# Editing an antibody against ribosomal protein uL22

The target was uL22, a protein of the large ribosomal subunit, from an unclassified Candidatus Sumerlaeota bacterium. The sequence used may cover only one domain.

Target sequence: MVSRATARFQPVAPRKMRYVADLIRGMTVAEAQTALSLLHRPSAVPIIKRLLGSAAANSQRADSDDLVVGRIWVGGGPTLKRWRARALGRGVTIRKRSSHITIELTGPLGGSEEA

The binder was an antibody Fv, made of the variable domains of a heavy chain (HC) and a light chain (LC).

Starting design: VH: DVQLQESGPSLVKPSQTLSLTCSVTGDSIGFYWWSWIRKFPGNRLEYMGYVFDDIFKIYNPSLKSRISITRDTSKNQYYLDLNSVTTEDTATYYCANLQNGYWGQGTLVTVSA VL: DIVLTQSPATLSVTPGNSVSLSCRASQSVSYSLHWYQQKSHESPRLLIKAVSTLASGIPSRFSGSGSGTDFTLSINSVETEDFGMYFCQQHNNLIKTFGGGTKLEIK

Backbone model:
Amino acid sequence: MVSRATARFQPVAPRKMRYVADLIRGMTVAEAQTALSLLHRPSAVPIIKRLLGSAAANSQRADSDDLVVGRIWVGGGPTLKRWRARALGRGVTIRKRSSHITIELTGPLGGSEEA
Amino acid sequence: DVQLQESGPSLVKPSQTLSLTCSVTGDSIGFYWWSWIRKFPGNRLEYMGYVFDDIFKIYNPSLKSRISITRDTSKNQYYLDLNSVTTEDTATYYCANLQNGYWGQGTLVTVSA
Amino acid sequence: DIVLTQSPATLSVTPGNSVSLSCRASQSVSYSLHWYQQKSHESPRLLIKAVSTLASGIPSRFSGSGSGTDFTLSINSVETEDFGMYFCQQHNNLIKTFGGGTKLEIK
Repeated sequence: MVSRATARFQPVAPRKMRYVADLIRGMTVAEAQTALSLLHRPSAVPIIKRLLGSAAANSQRADSDDLVVGRIWVGGGPTLKRWRARALGRGVTIRKRSSHITIELTGPLGGSEEA
Repeated sequence: DVQLQESGPSLVKPSQTLSLTCSVTGDSIGFYWWSWIRKFPGNRLEYMGYVFDDIFKIYNPSLKSRISITRDTSKNQYYLDLNSVTTEDTATYYCANLQNGYWGQGTLVTVSA
Repeated sequence: DIVLTQSPATLSVTPGNSVSLSCRASQSVSYSLHWYQQKSHESPRLLIKAVSTLASGIPSRFSGSGSGTDFTLSINSVETEDFGMYFCQQHNNLIKTFGGGTKLEIK
């Protein structure tokens, strides 16, 4: 493991996050950023794109674009409750599902596996 | 350890569909995305595309109307179909995982009457 | 598409001498440039990943340098097993492209 980044309490349902996580698992950072730019998942993509950039920056490596998304996983977070003011001076509680997501980057793999 | 093996016909007639299978051992194809690449007789390599699932696939624009890449996770295989082939499609076809540098051994497909 | 232009197309060298192979990209690919070797009747073999990182099992006589659009593969003291084709490959986006190759042959 070269670097890691975690985003907690993200206001996106875990299932939506997991689809995107599954897509980029095993890609290089460069490939993943491109795939994220092509994917139409407007709630999850910006979060994961930012998190991937944070994981790459945490490596402090010039070749961070060639690091691999070695592990990526999504945990269910708590339901977030928010109070919102409305007309007539009354408020309502708004409920939103949340997620925690972690990306671990690993080094580039060679063209052959060593025993 | 991951190994890739191409299989399919070595001779295909013009206008037919070229169909190849890549069998993967040592890892599940459901965790990664896998590519097809071909090498023409003049040593030029062309990236054909890859598949993630039924929805997210990336094809080289030069092949988009003719190419289909699919997968079967239960057999741990992925497939290339190239429609309406001509003699210009004669090449050695490789399946590969380029980010890890894993390549199959390649299969020569000749398109000839 | 990102076009990779390799030069020279053919390079003749006497074993023991050193050579450099060039790859130029039509736009920046940052550090997302691999080098492959392919000998007759074999699959491509990854030599160098991310411009300068030797792949596992590759002899130290191989080295790579560059960034952005201009890249070089160097072989110090060429050995007889090094003859064959060399390709650069970018992976800066999802549609990969390869250079036209440089054939390294015995002089």

The site on the target combined a helical surface, including Tyr19, Leu23, Glu31 and Ala35, with loops around Met27, Asp65 and Leu109. Residues are numbered sequentially along each chain, not by an antibody scheme. Every structure and effect described here was computed rather than measured.

## Round 1: HC p.Trp33His + LC p.Tyr31Arg

Following HC p.Trp33His + LC p.Tyr31Arg, predicted binding was enhanced over the starting design. In CDR-H1, Trp33 had rested against target Met27, whereas histidine packed against target Leu23 and hydrogen-bonded to its backbone. In CDR-L1, Tyr31 had grazed target Asp66, and arginine brushed both Asp63 and Asp66. The new bond or the positive charge near acidic residues could have helped. Both edits entered the running best.

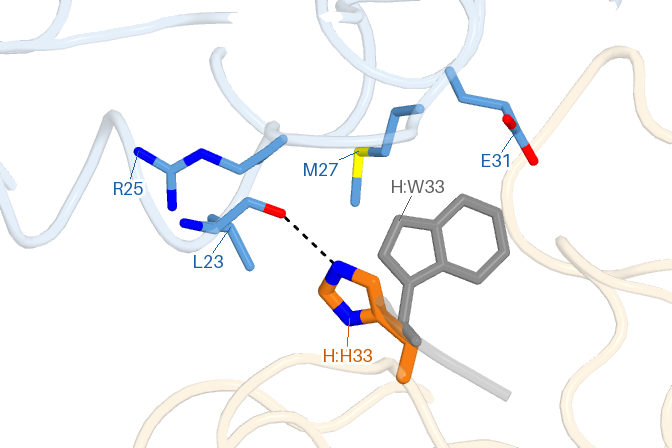
HC p.Trp33His beside target Leu23, Met27 and Glu31, with the old side chain gray, the new one orange and target residues blue. The close-ups each come from a single predicted structure, whose polar contacts are dashed; only those that persist from model to model count as bonds in the text.

## Round 2: HC p.Ile58Glu + LC p.Leu94Tyr

The binder bearing HC p.Ile58Glu + LC p.Leu94Tyr was predicted to stick far worse than the running best. Ile58, in CDR-H2, had skimmed target Leu38, while Leu94, in CDR-L3, had lain against target Glu31, Thr34 and Ala35. The variant could not be placed reliably, so its contacts were unknown. A charge beside leucine or a bulky ring against the helix might have been responsible. Neither edit was kept.

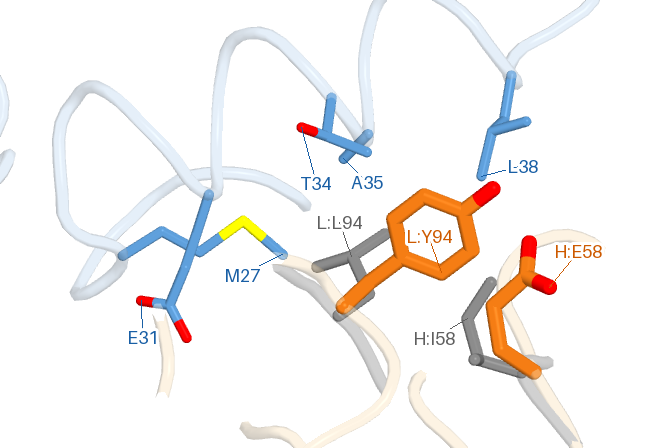
LC p.Leu94Tyr and HC p.Ile58Glu laid onto the earlier design's pose, near target Glu31, Thr34, Ala35 and Leu38.

## Round 3: HC p.Phe52Trp + LC p.Leu94Ala

HC p.Phe52Trp + LC p.Leu94Ala left the modelled hold looser than that of the running best. Tryptophan in CDR-H2 covered the same target residues as phenylalanine: Tyr19, Asp22 and Leu23. Alanine gave up leucine's packing and only grazed target Thr34 and Leu38. Elsewhere, LC Ser32 gained a backbone hydrogen bond with target Asp66, and LC Lys49 met target Leu109. The lost packing was a plausible cause, though not an isolated one. The pair was dropped.

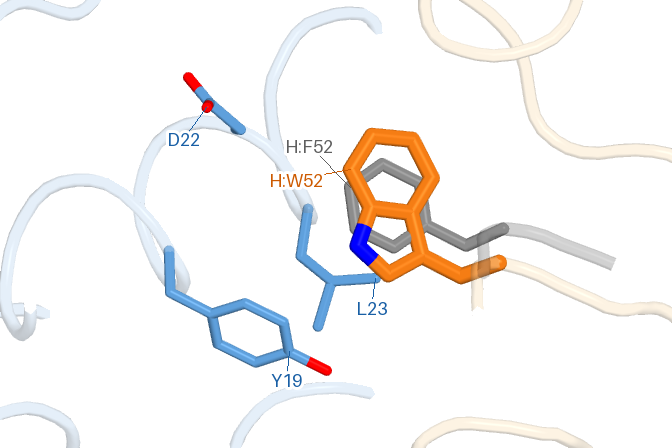
HC p.Phe52Trp with target Tyr19, Asp22 and Leu23.

## Round 4: HC p.Phe52Leu + LC p.Ser56Tyr

HC p.Phe52Leu + LC p.Ser56Tyr came out as likely to bind far more loosely than the running best. No dependable pose emerged. Ser56, in CDR-L2, had made no lasting target contact, so suspicion fell on losing the broad Phe52 ring against target Tyr19 and Leu23, although the new tyrosine could not be cleared. Both edits were discarded.

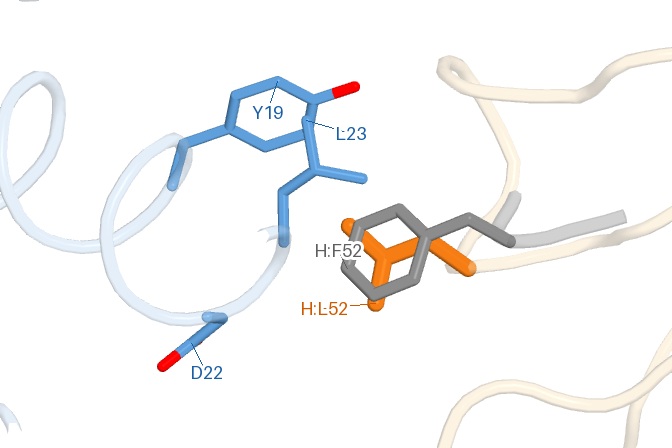
HC p.Phe52Leu with target Tyr19, Asp22 and Leu23.

## Round 5: HC p.Asp53Glu

With HC p.Asp53Glu, computed binding was sharply down against the running best. Asp53, in CDR-H2, had both touched and hydrogen-bonded to target Tyr19, and the glutamate variant had no trustworthy pose. Glutamate keeps the charge but adds a methylene, suggesting that the acid's exact reach mattered. Aspartate stayed.

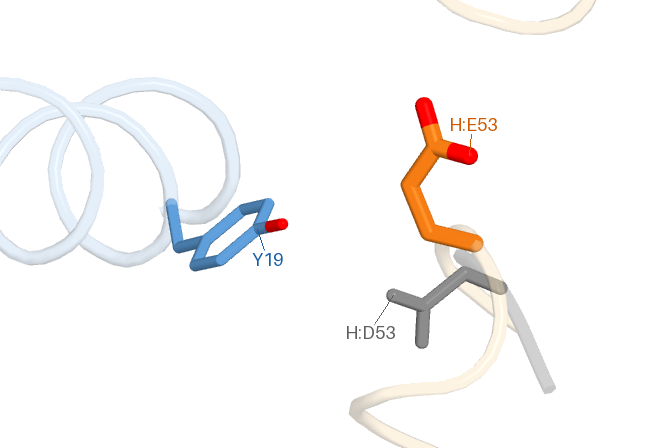
HC p.Asp53Glu beside target Tyr19.

## Round 6: LC p.Thr53Ile

After LC p.Thr53Ile, predicted binding was essentially unaltered. This CDR-L2 threonine had only brushed target Pro108, while isoleucine settled against Pro108 and Leu109. The added nonpolar contact looked suitable but brought no evident benefit, and the edit was not adopted.

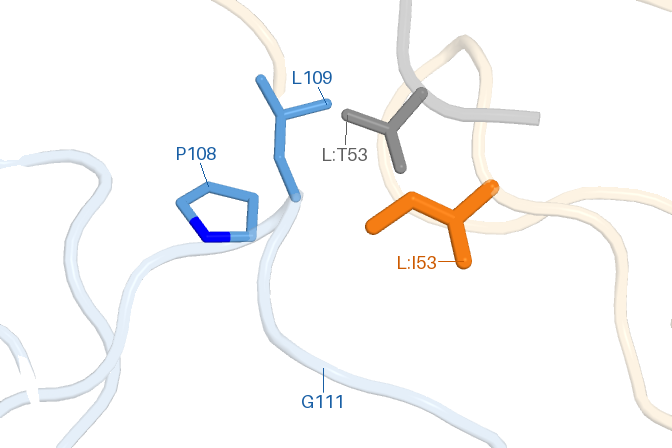
LC p.Thr53Ile near target Pro108, Leu109 and Gly111.

## Round 7: HC p.Asp53Ile

The binder carrying HC p.Asp53Ile was expected to stick far worse than the running best. Its placement was uncertain, and an isoleucine side chain cannot reproduce aspartate's hydrogen bond to target Tyr19. Taken with the glutamate result, this suggested a need for a short polar group. Aspartate was retained.

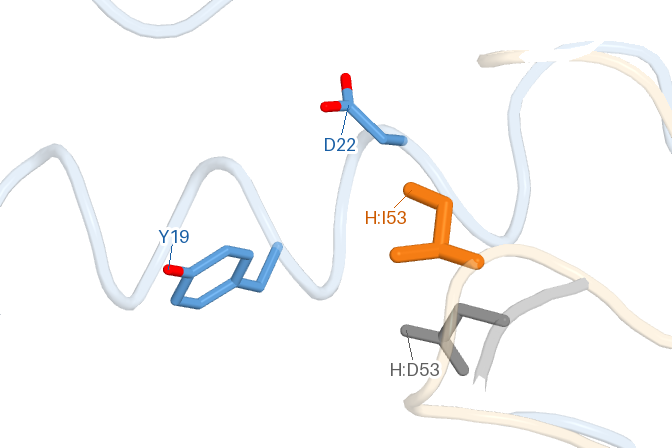
HC p.Asp53Ile near target Tyr19 and Asp22.

## Round 8: LC p.Leu54Pro + LC p.Leu94Phe

LC p.Leu54Pro + LC p.Leu94Phe loosened the predicted hold relative to the running best. Position 54, in CDR-L2, had no stable target contact with either residue. Phe94 kept leucine's partners and added target Met27. LC Lys49 gained contact with target Leu109, while HC Phe56 lost target Leu39. The larger ring may have shifted the fit, or proline may have disturbed its loop. Neither was carried forward.

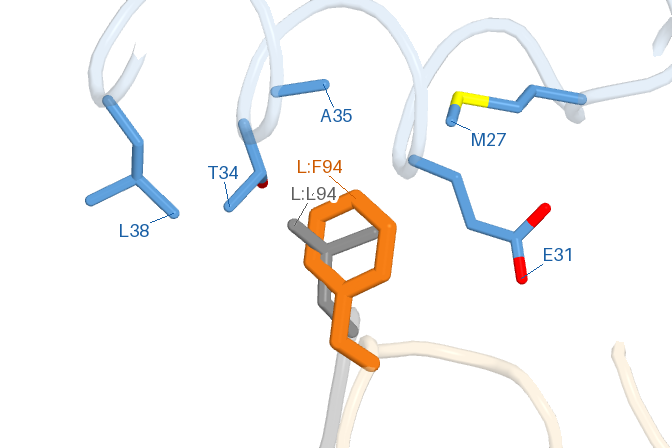
LC p.Leu94Phe among target Met27, Glu31, Thr34, Ala35 and Leu38.

## Round 9: LC p.Asn92Tyr

LC p.Asn92Tyr was computed as likely to bind more tightly than the running best. In CDR-L3, asparagine had scarcely reached target Ala30. Tyrosine lay against Ala30 and Asp65 and hydrogen-bonded to the latter, while LC Arg31 gained a salt bridge with target Asp66. A ring tipped with a hydroxyl apparently suited this partly nonpolar, partly acidic spot. The edit joined the running best.

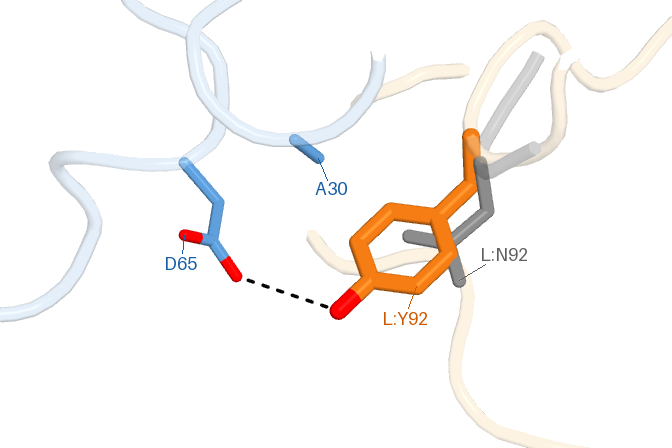
LC p.Asn92Tyr with target Ala30 and Asp65.

## Round 10: HC p.Phe56Leu

With HC p.Phe56Leu, modelled binding fell far below the running best. Phe56, in CDR-H2, had covered a hydrophobic patch of target Leu23, Ala35, Leu38 and Leu39. The leucine variant yielded no credible pose. Leucine is also nonpolar, so the ring's size and shape probably mattered. Phenylalanine stayed.

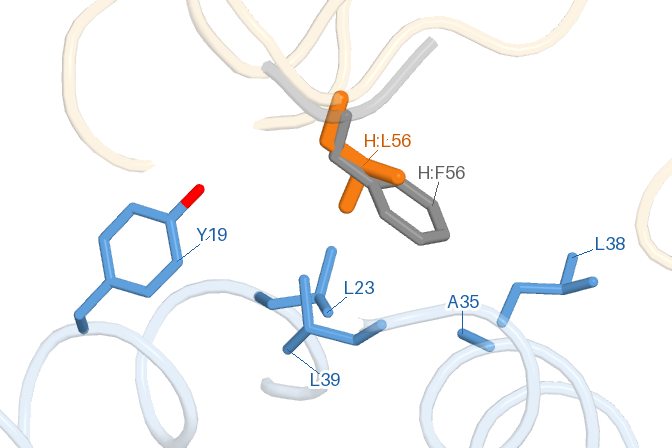
HC p.Phe56Leu among target Leu23, Ala35, Leu38 and Leu39.

## Round 11: HC p.Phe52Gly + LC p.Lys49Leu

Following HC p.Phe52Gly + LC p.Lys49Leu, predicted binding was greatly reduced. Glycine removed the ring that had met target Tyr19, Asp22 and Leu23, and leucine replaced a framework lysine lying against target Leu109. With no reliable pose, the two effects could not be untangled, though the result echoed the earlier loss of that ring. Both were set aside.

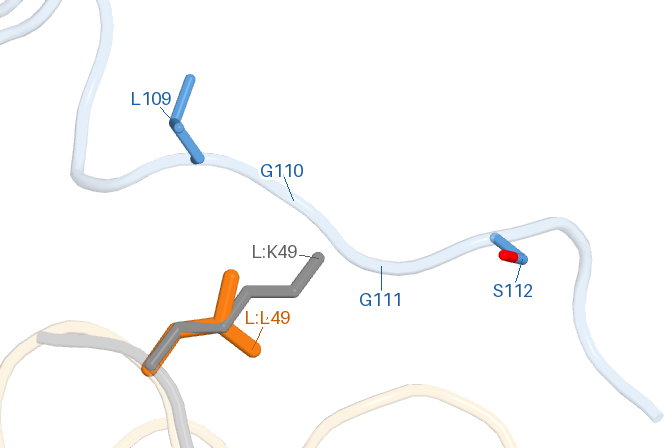
LC p.Lys49Leu laid onto the earlier design's pose, near target Leu109, Gly110, Gly111 and Ser112.

## Round 12: LC p.His91Tyr

The binder bearing LC p.His91Tyr was predicted to stick better than the running best. This CDR-L3 histidine had made only glancing contact with target Thr28 and Glu31. Tyrosine sat firmly against Thr28, its larger ring presumably closing a gap. The edit became part of the running best.

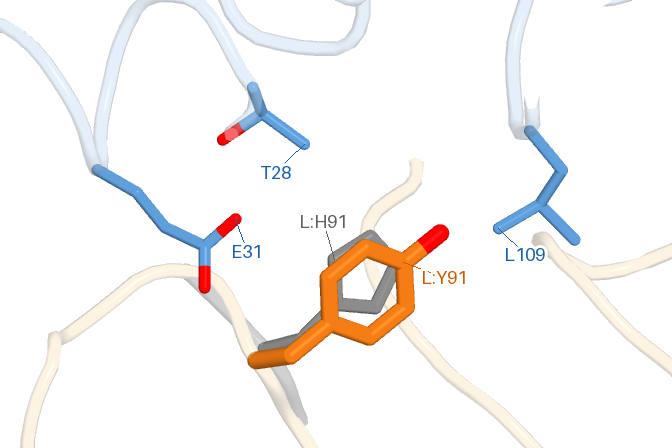
LC p.His91Tyr near target Thr28, Glu31 and Leu109.

## Round 13: HC p.Phe56Met

HC p.Phe56Met left the computed hold far looser than that of the running best. Phenylalanine had been touching target Leu23, Ala35 and Leu39, and methionine no longer reached Leu39. As with leucine, a nonaromatic chain seemed a poor substitute for the broad ring. The edit was dropped.

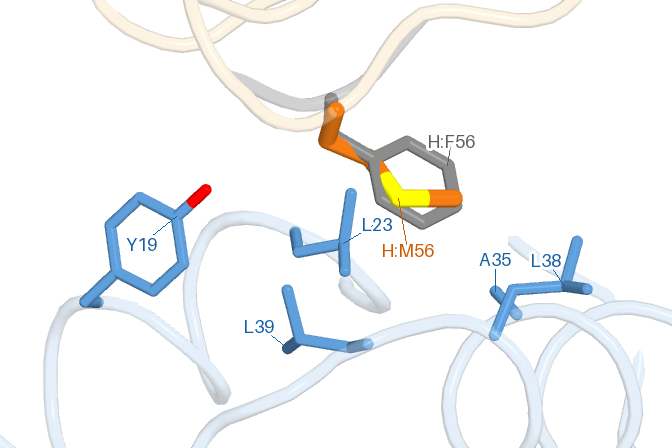
HC p.Phe56Met among target Leu23, Ala35, Leu38 and Leu39.

## Round 14: HC p.Phe31Trp

HC p.Phe31Trp was predicted to bind about on par with the running best. Phe31, in CDR-H1, had just grazed target Asp22, and tryptophan made no consistent contact. This peripheral position seemed to contribute little with either ring. The running best was unchanged.

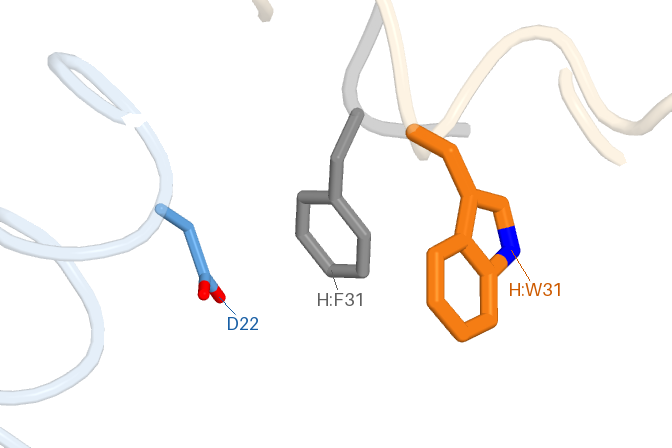
HC p.Phe31Trp near target Asp22.

## Round 15: LC p.Ser30His

With LC p.Ser30His, expected binding was down against the running best. Serine and histidine both hydrogen-bonded from CDR-L1 to target Asp63, so the contacts did not explain the drop. Serine was kept.

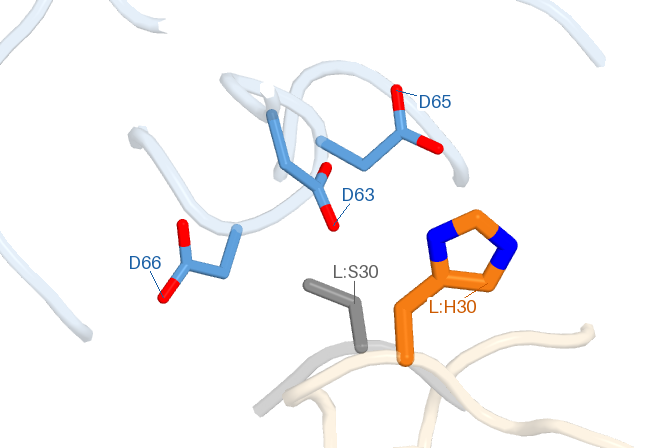
LC p.Ser30His near target Asp63, Asp65 and Asp66.

## Round 16: HC p.Gln99Asp + LC p.Ser30Lys

After HC p.Gln99Asp + LC p.Ser30Lys, predicted binding was much reduced. Gln99, in CDR-H3, had hydrogen-bonded to the backbone of target Gly26, which the shorter aspartate merely brushed. Lys30 traded serine's bond to target Asp63 for a salt bridge with Asp65. Either lost bond might have outweighed the new charge pair. Neither edit was kept.

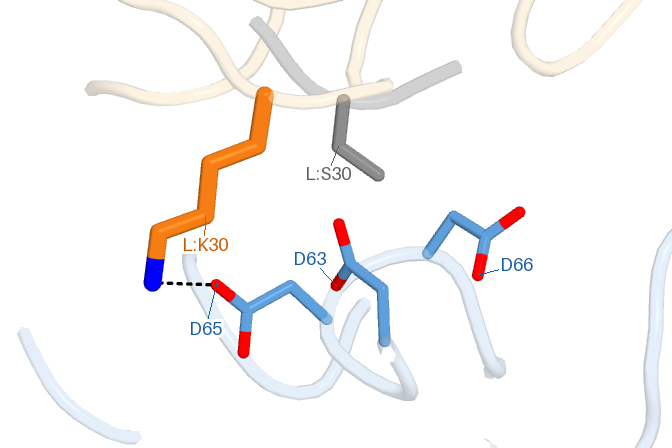
LC p.Ser30Lys near target Asp63, Asp65 and Asp66.

## Round 17: LC p.Tyr91Ser

The binder with LC p.Tyr91Ser was predicted to stick far worse than the running best. Serine lost tyrosine's packing against target Thr28 and only skimmed Glu31. LC Ser30 switched its hydrogen bond from target Asp63 to Asp66, LC Tyr92 lost its packing against target Asp65, and LC Thr53 met target Leu109. The large ring thus seemed to steady neighbouring contacts too. Tyrosine stayed.

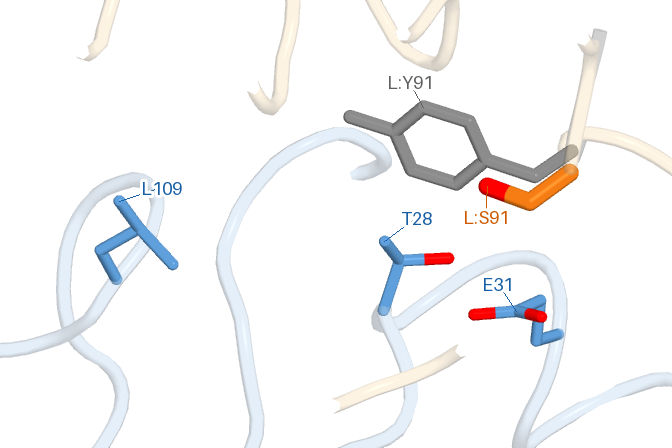
LC p.Tyr91Ser near target Thr28, Glu31 and Leu109.

## The final design

The best design overall came from round 12 and carried HC p.Trp33His + LC p.Tyr31Arg + LC p.Asn92Tyr + LC p.His91Tyr. It was predicted to bind far better than the start, with a confidently modelled interface.

Final design: VH: DVQLQESGPSLVKPSQTLSLTCSVTGDSIGFYHWSWIRKFPGNRLEYMGYVFDDIFKIYNPSLKSRISITRDTSKNQYYLDLNSVTTEDTATYYCANLQNGYWGQGTLVTVSA VL: DIVLTQSPATLSVTPGNSVSLSCRASQSVSRSLHWYQQKSHESPRLLIKAVSTLASGIPSRFSGSGSGTDFTLSINSVETEDFGMYFCQQYYNLIKTFGGGTKLEIK

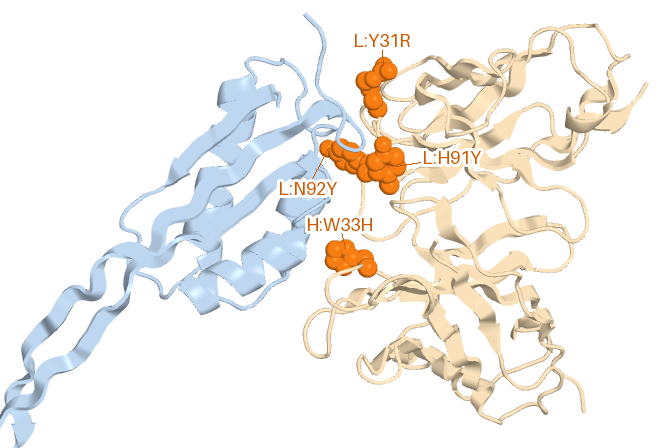
The whole final complex, with the target pale blue, the binder pale orange and side chains that differ from the start as orange spheres.

## What this target wants from a binder

On the heavy chain, the predictions favored phenylalanine at 56 over target Leu23, Ala35 and Leu39, and a short aspartate at 53 bonding to target Tyr19. HC Phe52 against target Tyr19, Asp22 and Leu23 also looked worth keeping, as did the bonds from HC His33 and Gln99 to the target backbone, although these positions were only changed alongside other edits.

On the light chain, they favored tyrosines at 91 and 92, the first against target Thr28 and the second spanning target Ala30 and Asp65. LC Ser30 and Arg31 faced the acidic loop, LC Leu94 fitted the helix, and LC Lys96 formed a salt bridge with target Glu31. Of these supporting residues, only Ser30 was tested alone.

The predictions argued against leucine or methionine at HC 56, a longer or nonpolar residue at HC 53, a small one at LC 91, and histidine at LC 30. Extra bulk at HC 31 or LC 53 brought no computed gain, and a new contact did not by itself mean tighter predicted binding.